Tuning an antibody against a peptidase inhibitor I78 family protein

The surface this antibody covers is mostly loop: a stretch of mixed polar and hydrophobic residues, with neighboring strands and part of an acidic segment near the N terminus. It belongs to a peptidase inhibitor I78 family protein, and the binder is an Fv made of heavy (HC) and light (LC) variable domains. All structures and outcomes here are computed rather than measured, and real binding may differ.

Target sequence: MAGSDMPESSMPGSDVDESDMSMGEEAAADEAAAGCQAAADALGVWIGKSYEEAKGDIEAGEGVAMIRVIRPDQAVTQDFRPDRLNVELDAEDNVTRIYCG

Starting binder: VH: EVQLLESGGGLEQPGGSLRLSCVVSGFTISELNFNWVRQAPGKGLEWVAIIIYEGGRKYHADSVKGRFTISRDDSKNTLFLQMNNLRAEDTAVYYCTTKVRYQGEPEISFWGQGTLVTVSS VL: DIVMTQSPLSLPVSPGEPASISCRSTQSLLYGGQNYLDWYLQKPGQSPQLLIYLASKRASGVPDRFSGSGSGTYFTLKISRVEAEDFGVYYCVQMFHDPTTFGQGTKLEIK

Modelled complex:
């Protein structure tokens, strides 16, 4: 079971439930998604290239709350986070895909 | 091979407390989300709580909010459910579970075998 | 909360026959071209296991006699030929809206 991917970011203290998220938190999630998408678009030039070479630019990306690097043998949670930048690598550590989610 | 093993269930009085553990082997939990799901005897499944690896964010079902707390200790590869102020309606088998994907492969779920919590006067 | 309603709640079937189970949600589960609806199977005496994810994709190790379909608020799980190991309780689950909610379960049982 994945948890909710919609309006999760909001409660003070970070560990509290977010069951009452609505208007302001949706707008913040939309802004975070737009920021992540802009970063993913800008970083598309690194697709096909070494992650080691791209790492500095990827980590400096604006508008992303989290970066998840995904290697071929790595299990990951299949949830959706609009502000998470995903960087998929092949077995040679070259970047194959960059996307938000 | 991946295994999730719940423990800590048992008989408790209303108002009492229990702490459930879920020991994970076969992979590292630090970058995965985990859920607690419960099943009252003869009933369907009910989601209880999730812990999300990014930032350690936690969400709980309304029925347990303020009484139960999900947590994790990554150094022990273990999830917890602290259960306070127990009620009779909390009687259930409690499962820990995760749903994951390996790159290029279909999703798969892992579940423990469950631990029984009985709340009775 | 989103209510997930399954039908039927009990489905007697003989091995070799087809089976079909429906699930309706009170809100759309469609986002970004994907339907965030899972199906789980709980066999007698066992923990639940993922069967179908994203409405129509088979989980790892799930045979192709299982298929899922549907979009938005209405979804169907089909078994083309029921095998002995398929008996148990089937649940639909949505995890897209808070909180995660399960259908009531459909018990597939020997006729």
């Amino acid at each position: 079971m994945a948890g909710s991917d919609m309006p999760e970011s909001s409660m003070p203290g970070s560990d509290v439930d977010e069951s009452d998220m609505s208007m302001g938190e949706e707008a913040a999630a939309d802004e975070a998604a737009a920021g992540c998408q802009a970063a993913a678009d800008a970083l598309g030039v690194w697709i096909g290239k070494s992650y080691e070479e791209a790492k500095g630019d990827i980590e400096a990306g604006e508008g992303v709350a989290m970066i998840r690097v995904i290697r071929p043998d790595q299990a990951v949670t299949q949830d959706f986070r609009p502000d998470r930048l995903n960087v998929e690598l092949d077995a040679e550590d070259n970047v194959t895909r960059i996307y938000c989610g | 091979e991946v295994q999730l093993l719940e423990s800590g269930g048992g008989l408790e009085q209303p108002g009492g407390s229990l702490r459930l553990s879920c020991v994970v082997s076969g992979f590292t939990i630090s970058e995965l989300n985990f859920n607690w799901v419960r099943q009252a005897p003869g009933k369907g499944l009910e989601w209880v709580a999730i812990i999300i690896y990014e930032g350690g964010r936690k969400y709980h079902a309304d029925s347990v909010k303020g009484r139960f707390t999900i947590s994790r200790d990554d150094s022990k590869n273990t999830l917890f459910l602290q259960m306070n102020n127990l009620r009779a309606e909390d009687t259930a088998v409690y499962y820990c579970t995760t749903k994951v994907r390996y790159q290029g492969e279909p999703e798969i779920s892992f579940w423990g075998q469950g631990t029984l919590v009985t709340v009775s006067s | 909360d989103i209510v997930m309603t399954q039908s039927p709640l009990s489905l007697p079937v003989s091995p070799g026959e087809p089976a079909s189970i429906s699930c309706r949600s009170t809100q759309s589960l469609l986002y970004g071209g994907q339907n965030y609806l899972d199906w789980y199977l709980q066999k007698p005496g066992q923990s639940p296991q993922l069967l179908i994810y994203l409405a129509s994709k088979r989980a790892s190790g799930v045979p192709d006699r299982f298929s899922g379909s549907g979009s938005g608020t209405y979804f169907t799980l089909k078994i083309s030929r029921v095998e002995a190991e398929d008996f148990g309780v089937y649940y639909c689950v949505q995890m897209f809206h808070d909180p995660t909610t399960f259908g009531q379960g459909t018990k597939l049982e020997i006729k």

Numbering runs sequentially along each chain, not by an antibody scheme. Binder residues carry HC or LC, and residues without a chain label are the target's. Each step makes replacements in the working design, the best so far.

How is predicted binding affected by HC L32A, in CDR-H1?

Result: Negatively. The leucine rests against the target's V76, and with alanine the complex has no reliable predicted arrangement. A methyl group is probably too small to cover this hydrophobic spot, so the leucine stays.

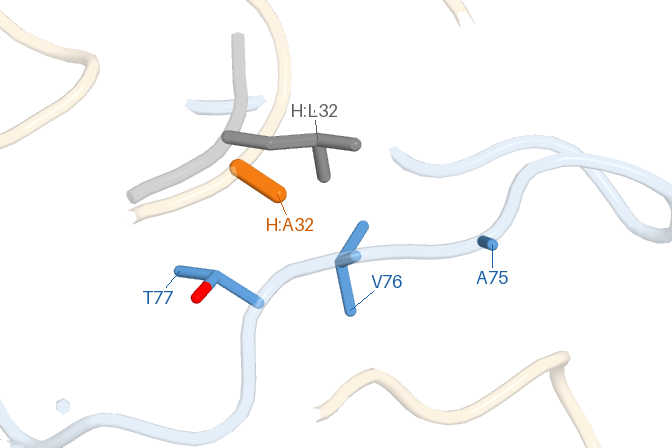
HC L32A is shown with target A75, V76 and T77, with the old side chain gray, the new one orange and target residues blue. Dashes in these pictures mark polar contacts in a single prediction; some don't hold up in repeat predictions, and the text doesn't count them.

How does HC I50L with HC K58N, both in CDR-H2, look for binding?

Result: Unremarkable, with predicted binding about unchanged. The isoleucine touches G3 and the lysine D15, while neither successor holds a lasting contact and the binder shifts. Those contacts appear dispensable, and neither replacement is kept.

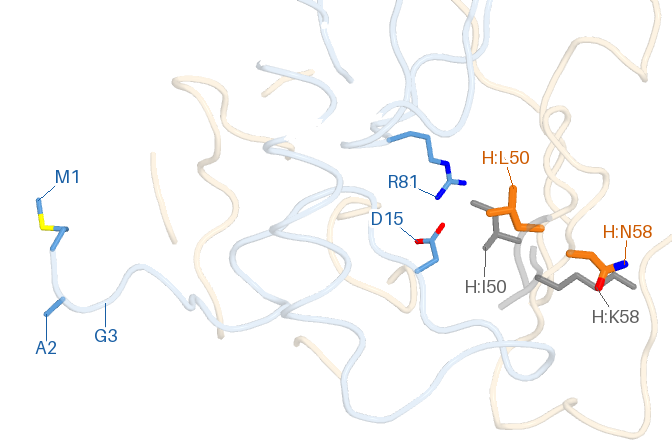
HC I50L and HC K58N are shown with target M1, A2, G3, D15 and R81.

With HC R101A, in CDR-H3, does the binder become less sticky toward the target?

Result: No, it is predicted to become stickier. Alanine keeps the backbone-to-backbone hydrogen bond with V76 and the contact with Q78. The binder resettles, bringing HC F27 onto A75 and HC K99 onto Q78, while HC Q103 leaves P72. The long, charged arginine may have hindered this fit. HC A101 enters the working design.

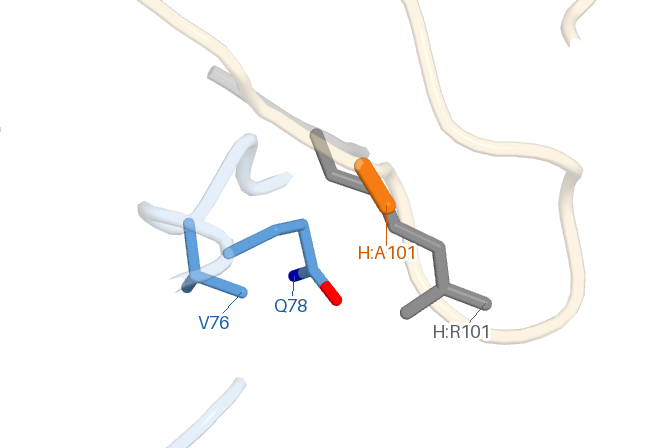
HC R101A is shown with target V76 and Q78.

Is the effect of HC Y59F with HC A101D on affinity positive, negative, or null?

Result: Strongly negative in the prediction. No dependable arrangement emerges. In CDR-H2, HC Y59 touches A2 and hydrogen-bonds to E18, and phenylalanine lacks its hydroxyl. Aspartate meanwhile puts a charge beside V76 and Q78, where shedding water could be costly. Either might be responsible, and both are discarded.

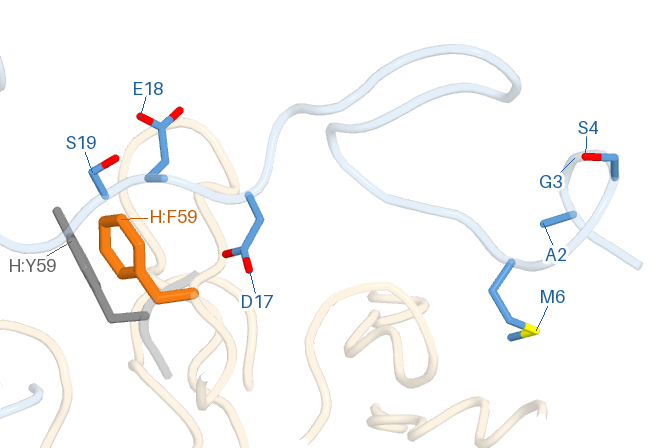
HC Y59F is shown with target A2, D17, E18 and S19.

How do HC R57Y, in CDR-H2, and LC Y31W, in CDR-L1, affect predicted binding?

Result: Negatively. Tyrosine removes a positive charge near R81, but gives up the arginine's salt bridge with E18 and finds no stable partner. Tryptophan meets F80 as its predecessor does. A new salt bridge from HC E54 to R84 apparently cannot compensate, and the working design stands.

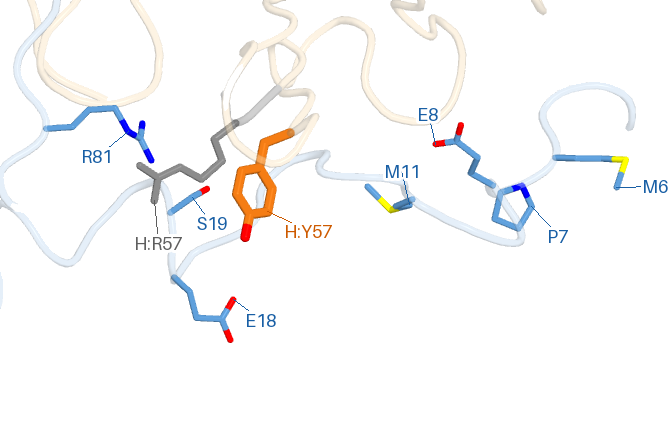
HC R57Y is shown with target E8, E18 and R81.

How does HC E54L, in CDR-H2, look for binding when paired with LC Y31A?

Result: Poor; modelled binding deteriorates. Leucine lies against M66 as glutamate does, but alanine no longer holds F80. The contacts of HC Y59 with E18 and HC K99 with Q78 also loosen. Losing the ring beside F80 is a plausible cause, though this step does not isolate it. Both are dropped.

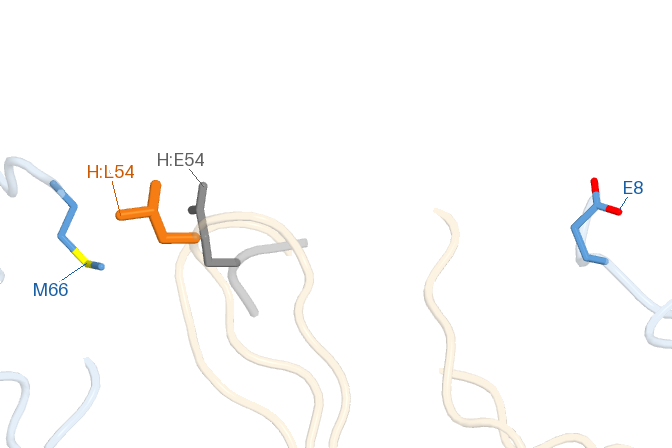
HC E54L is shown with target E8 and M66.

With HC K99R and HC Y102W in CDR-H3, plus LC T100V in CDR-L3, does the binder become less sticky?

Result: Yes, it is expected to be less sticky. The lysine lies against Q78 and shares a backbone hydrogen bond with it, whereas arginine only grazes V76 through Q78. Tryptophan still covers D73 through A75 and adds a bond to the D73 backbone. Valine loses the threonine's faint touch on M1 and A2, and the HC R57 salt bridge to E18 breaks. The looser hold on Q78 may outweigh the added bond. Nothing is carried forward.

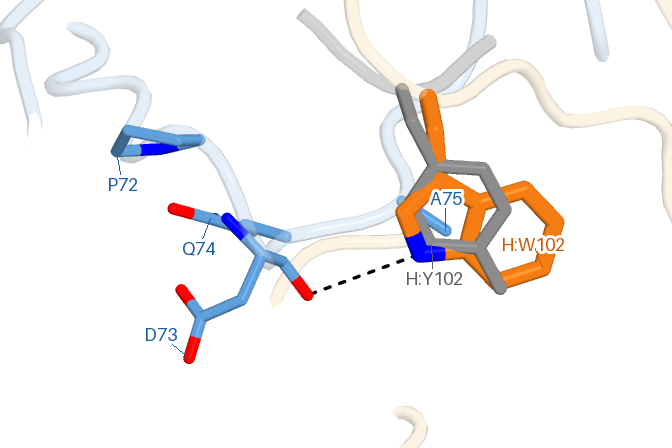
HC Y102W is shown with target P72, D73, Q74 and A75.

Is the effect of HC E107N, in CDR-H3, on affinity positive, negative, or null?

Result: Essentially null, as computed. Both side chains lean on Q78, suggesting that this contact needs no negative charge. HC R57 loses its salt bridge to E18 and HC V100 leaves V76, with little net consequence. The glutamate remains.

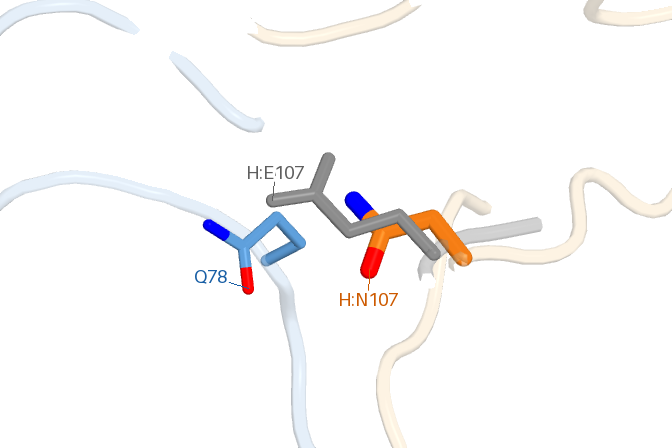
HC E107N is shown with target Q78.

How is predicted binding affected by HC L32F, HC A101Y and LC M95F together?

Result: Positively. HC F32 covers A75 and V76, where leucine covered V76 and T77. HC Y101 retains the backbone bond to V76, spreads along V76 through Q78, and hydrogen-bonds to R68 and Y99. In CDR-L3, LC F95 reaches Q78 and D79, where methionine had no consistent contact. LC Y31 also gains A33 and C100, although the HC R57 salt bridge to E18 goes.

Broad aromatic rings seem to fill space along the target loop, but no single replacement can take the credit. All three join the working design.

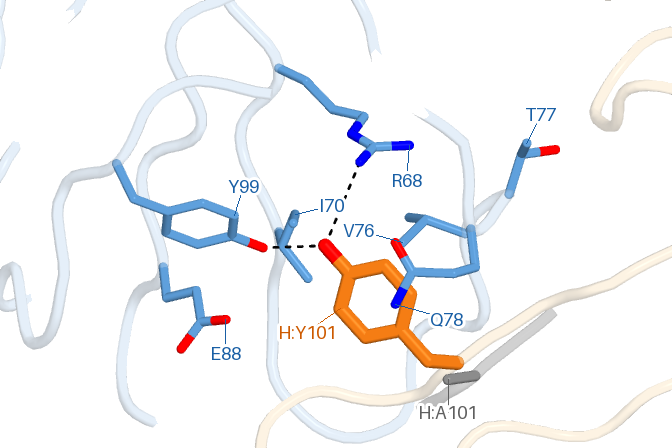
HC A101Y is shown with target R68, V76, T77, Q78 and Y99.

How does HC Y102T with LC Y31F look for binding?

Result: Unremarkable; predicted binding hardly moves. Threonine keeps D73 but gives up Q74 and A75. Phenylalanine loses Q37 and the hydrogen bond to the A33 backbone, yet still touches A33, F80 and C100 and adds P82. Elsewhere, HC Y101 trades T77 for a bond to E88, and LC F95 leaves Q78. Gains may balance losses, and the pair is not adopted.

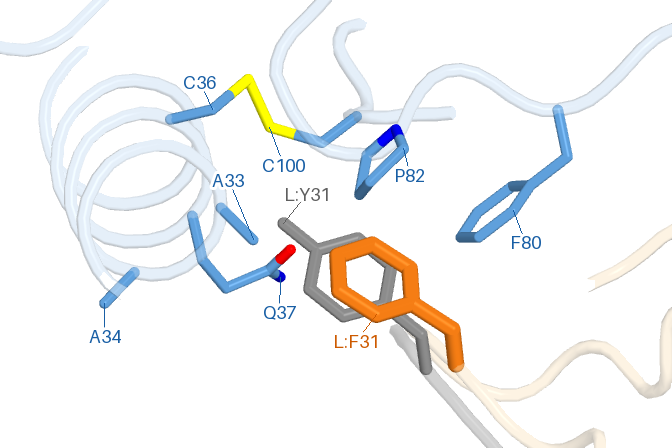
LC Y31F is shown with target A33, Q37, F80, P82 and C100.

With HC E54Y and HC E107Y, does the binder lose stickiness?

Result: Yes, it is predicted to be less sticky. The tyrosines preserve the glutamates' contacts with M66 and Q78, respectively. Hydrogen bonds even appear from HC Y107 to Q78 and from framework residue HC H60 to D17. The contacts do not explain the decline, and both glutamates stay.

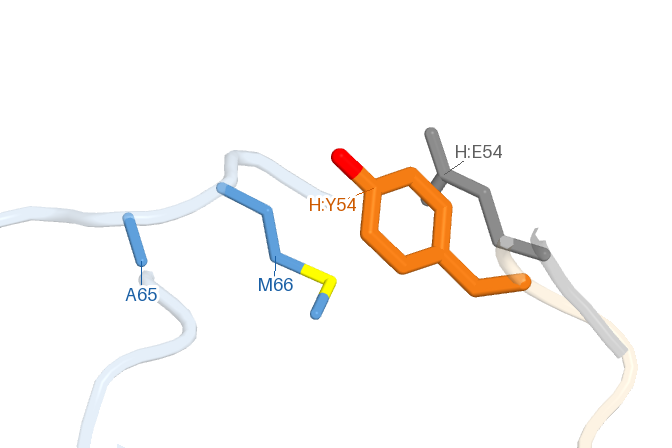
HC E54Y is shown with target A65 and M66.

Is the effect on affinity of HC V100L with HC Q103D, both in CDR-H3, positive, negative, or null?

Result: Negative, by a large predicted margin. Valine sits against V76, while the longer leucine only skims the loop. Glutamine touches E88 and hydrogen-bonds to the backbones of I70, R71 and L89; aspartate loses those bonds and sets its negative charge near that of E88. HC Y53 also loses its bond to R84, and HC Y102 leaves D73. Repulsion and poorer fit probably both contribute, and the pair is rejected.

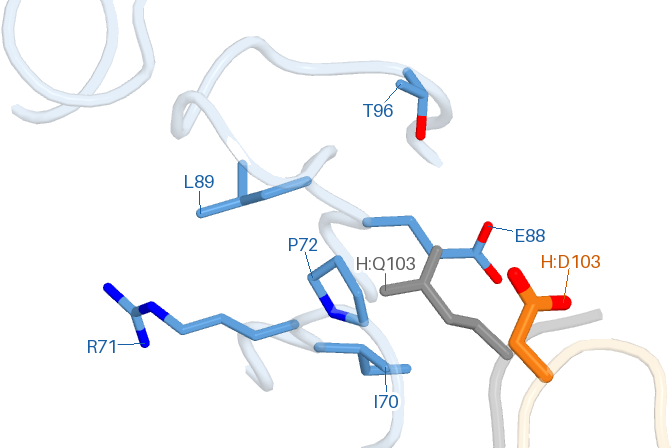
HC Q103D is shown with target I70, R71, E88 and L89.

How is predicted binding affected by HC I52T, in CDR-H2, together with HC Q103L?

Result: Positively. The isoleucine only brushes R81, and threonine has no persistent contact. Leucine exchanges the glutamine's hydrogen bonds for packing against I70, R71, P72 and E88. HC E107 gains a bond to Q78, while HC Y101 loses its bond to Y99 and LC Y31 leaves A33.

Even charged residues have hydrocarbon stretches, and leucine may cover these without the cost of burying a polar amide. That remains an inference, since the replacements arrive together. Both enter the working design.

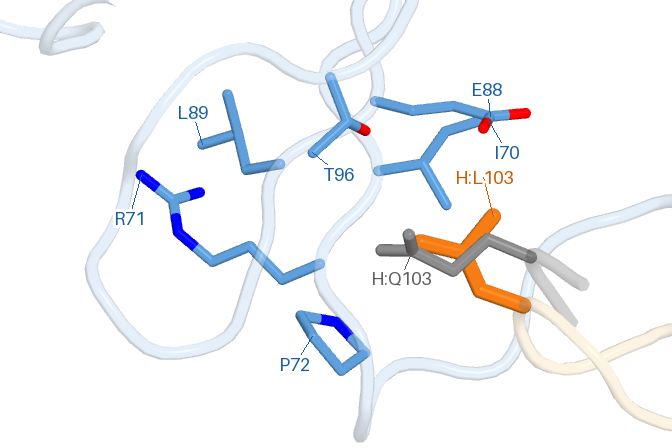
HC Q103L is shown with target I70, R71, P72 and E88.

How does LC F95Y look for binding?

Result: Unremarkable, with computed binding much the same. Either ring lies against Q78 and D79, despite a shift of the binder. The added hydroxyl appears to find no partner, so phenylalanine stays.

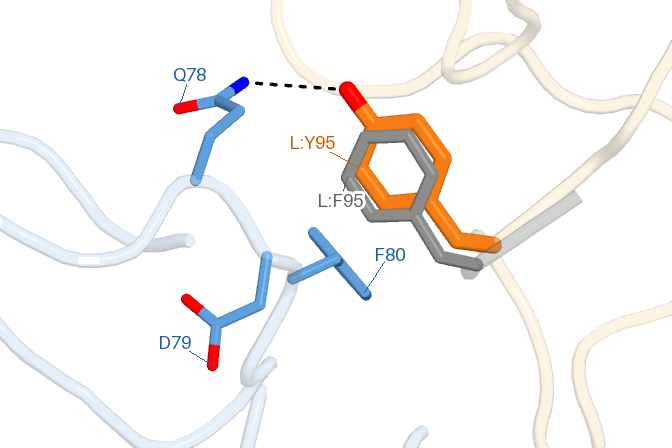
LC F95Y is shown with target Q78, D79 and F80.

With HC F32Y, does the binder become less sticky?

Result: No, it is predicted to be about equally sticky. Tyrosine covers A75 and V76 just as phenylalanine does, and HC V100 picks up A75. The shared ring seems to do the work, and the working design is unchanged.

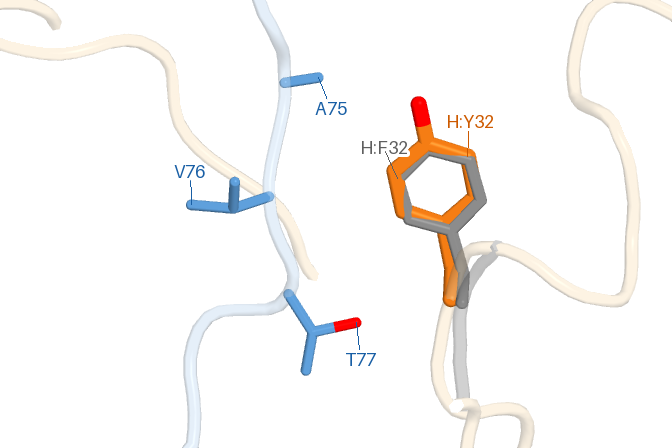
HC F32Y is shown with target A75, V76 and T77.

Is the combined effect of HC N33L, HC E54D and HC Y59R on affinity positive, negative, or null?

Result: Sharply negative, as modelled. In CDR-H1, leucine keeps the backbone bond to T77 but can only touch D79, to which asparagine hydrogen-bonds. Aspartate keeps M66 and adds a salt bridge to R81, while arginine keeps E18 and adds S19. However, HC Y53 slips off T77, and HC K99 and LC F95 stop packing against Q78. A disturbed fit around T77 through D79 may be the cause, and none of the three is kept.

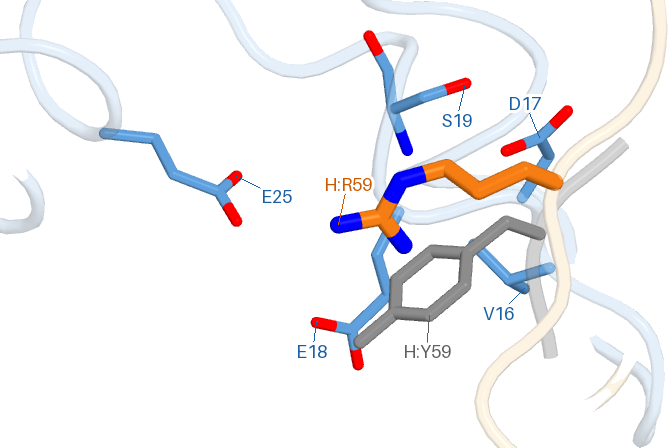
HC Y59R is shown with target D17, E18 and S19.

How is predicted binding affected by LC Y31H?

Result: It isn't, really. Histidine takes over the tyrosine's contact with F80, so a smaller ring seems sufficient. New contacts from HC R57 to S10 and E18, and from HC H60 to D17, bring no evident benefit. Tyrosine remains.

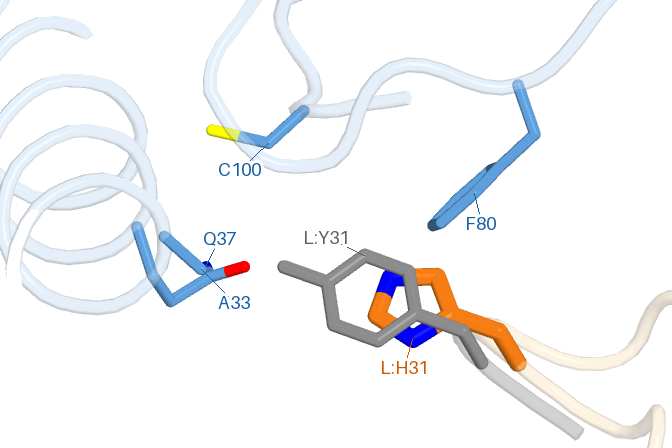
LC Y31H is shown with target A33, Q37, F80 and C100.

How do HC Y102L, HC L103K and the CDR-L1 replacement LC Y36L look for binding?

Result: Poor; predicted binding deteriorates. HC L102 holds D73 and Q74 but loses A75, and LC L36 maintains the contact with F80. Lysine hydrogen-bonds to T96 and the L89 backbone, abandoning the leucine's packing against I70 through P72 and E88. HC Y101 gains I70 and E88 but leaves T77, while HC V100 leaves V76 and LC F95 leaves Q78. The new polar bonds probably fail to repay the lost packing, and all three are set aside.

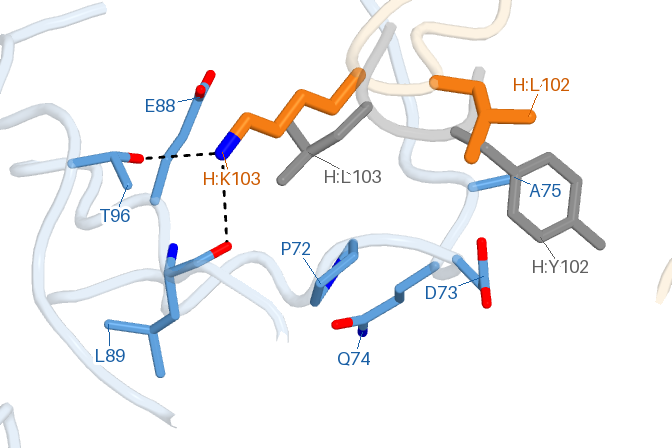
HC L103K and HC Y102L are shown with target P72 through A75, E88, L89 and T96.

The best design overall carries HC L32F, HC I52T, HC R101Y (by way of alanine), HC Q103L and LC M95F. It is predicted to bind far better than the start, and its interface is modelled with confidence.

Final binder: VH: EVQLLESGGGLEQPGGSLRLSCVVSGFTISEFNFNWVRQAPGKGLEWVAIITYEGGRKYHADSVKGRFTISRDDSKNTLFLQMNNLRAEDTAVYYCTTKVYYLGEPEISFWGQGTLVTVSS VL: DIVMTQSPLSLPVSPGEPASISCRSTQSLLYGGQNYLDWYLQKPGQSPQLLIYLASKRASGVPDRFSGSGSGTYFTLKISRVEAEDFGVYYCVQFFHDPTTFGQGTKLEIK

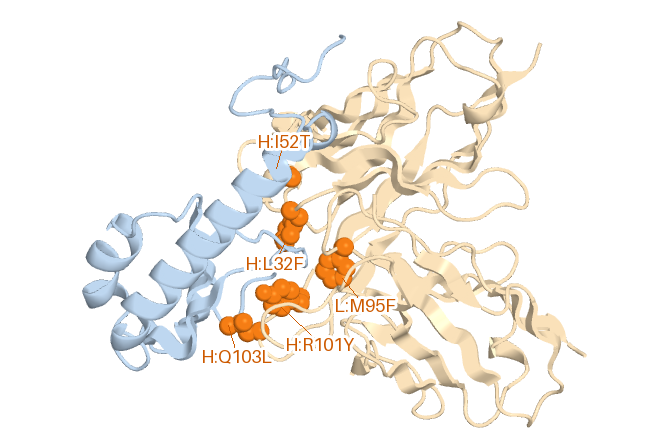
The whole final complex is shown with the target pale blue, the binder pale orange and side chains that differ from the start as orange spheres.

The predictions favor a binder that closely covers the target loop from R71 to F80. They support a large hydrophobic or aromatic side chain at HC 32 against V76, tyrosine at HC 101 along V76 through Q78, leucine at HC 103 beside I70 and P72, and a ring at LC 95 against Q78 and D79. Most of these gains come in groups, so individual shares are uncertain. The best design also keeps a ring at LC 31 against F80, the backbone bonds from HC 99 and HC 101, and the polar link from HC N33 to D79.

The predictions argue against alanine at HC 32 and, less directly, against alanine at LC 31, charge at HC 101 or HC 103, and larger side chains at HC 99 or HC 100. Extra hydrogen bonds and salt bridges do not reliably improve predicted binding, so they are best sought only where the close fit along the loop is preserved.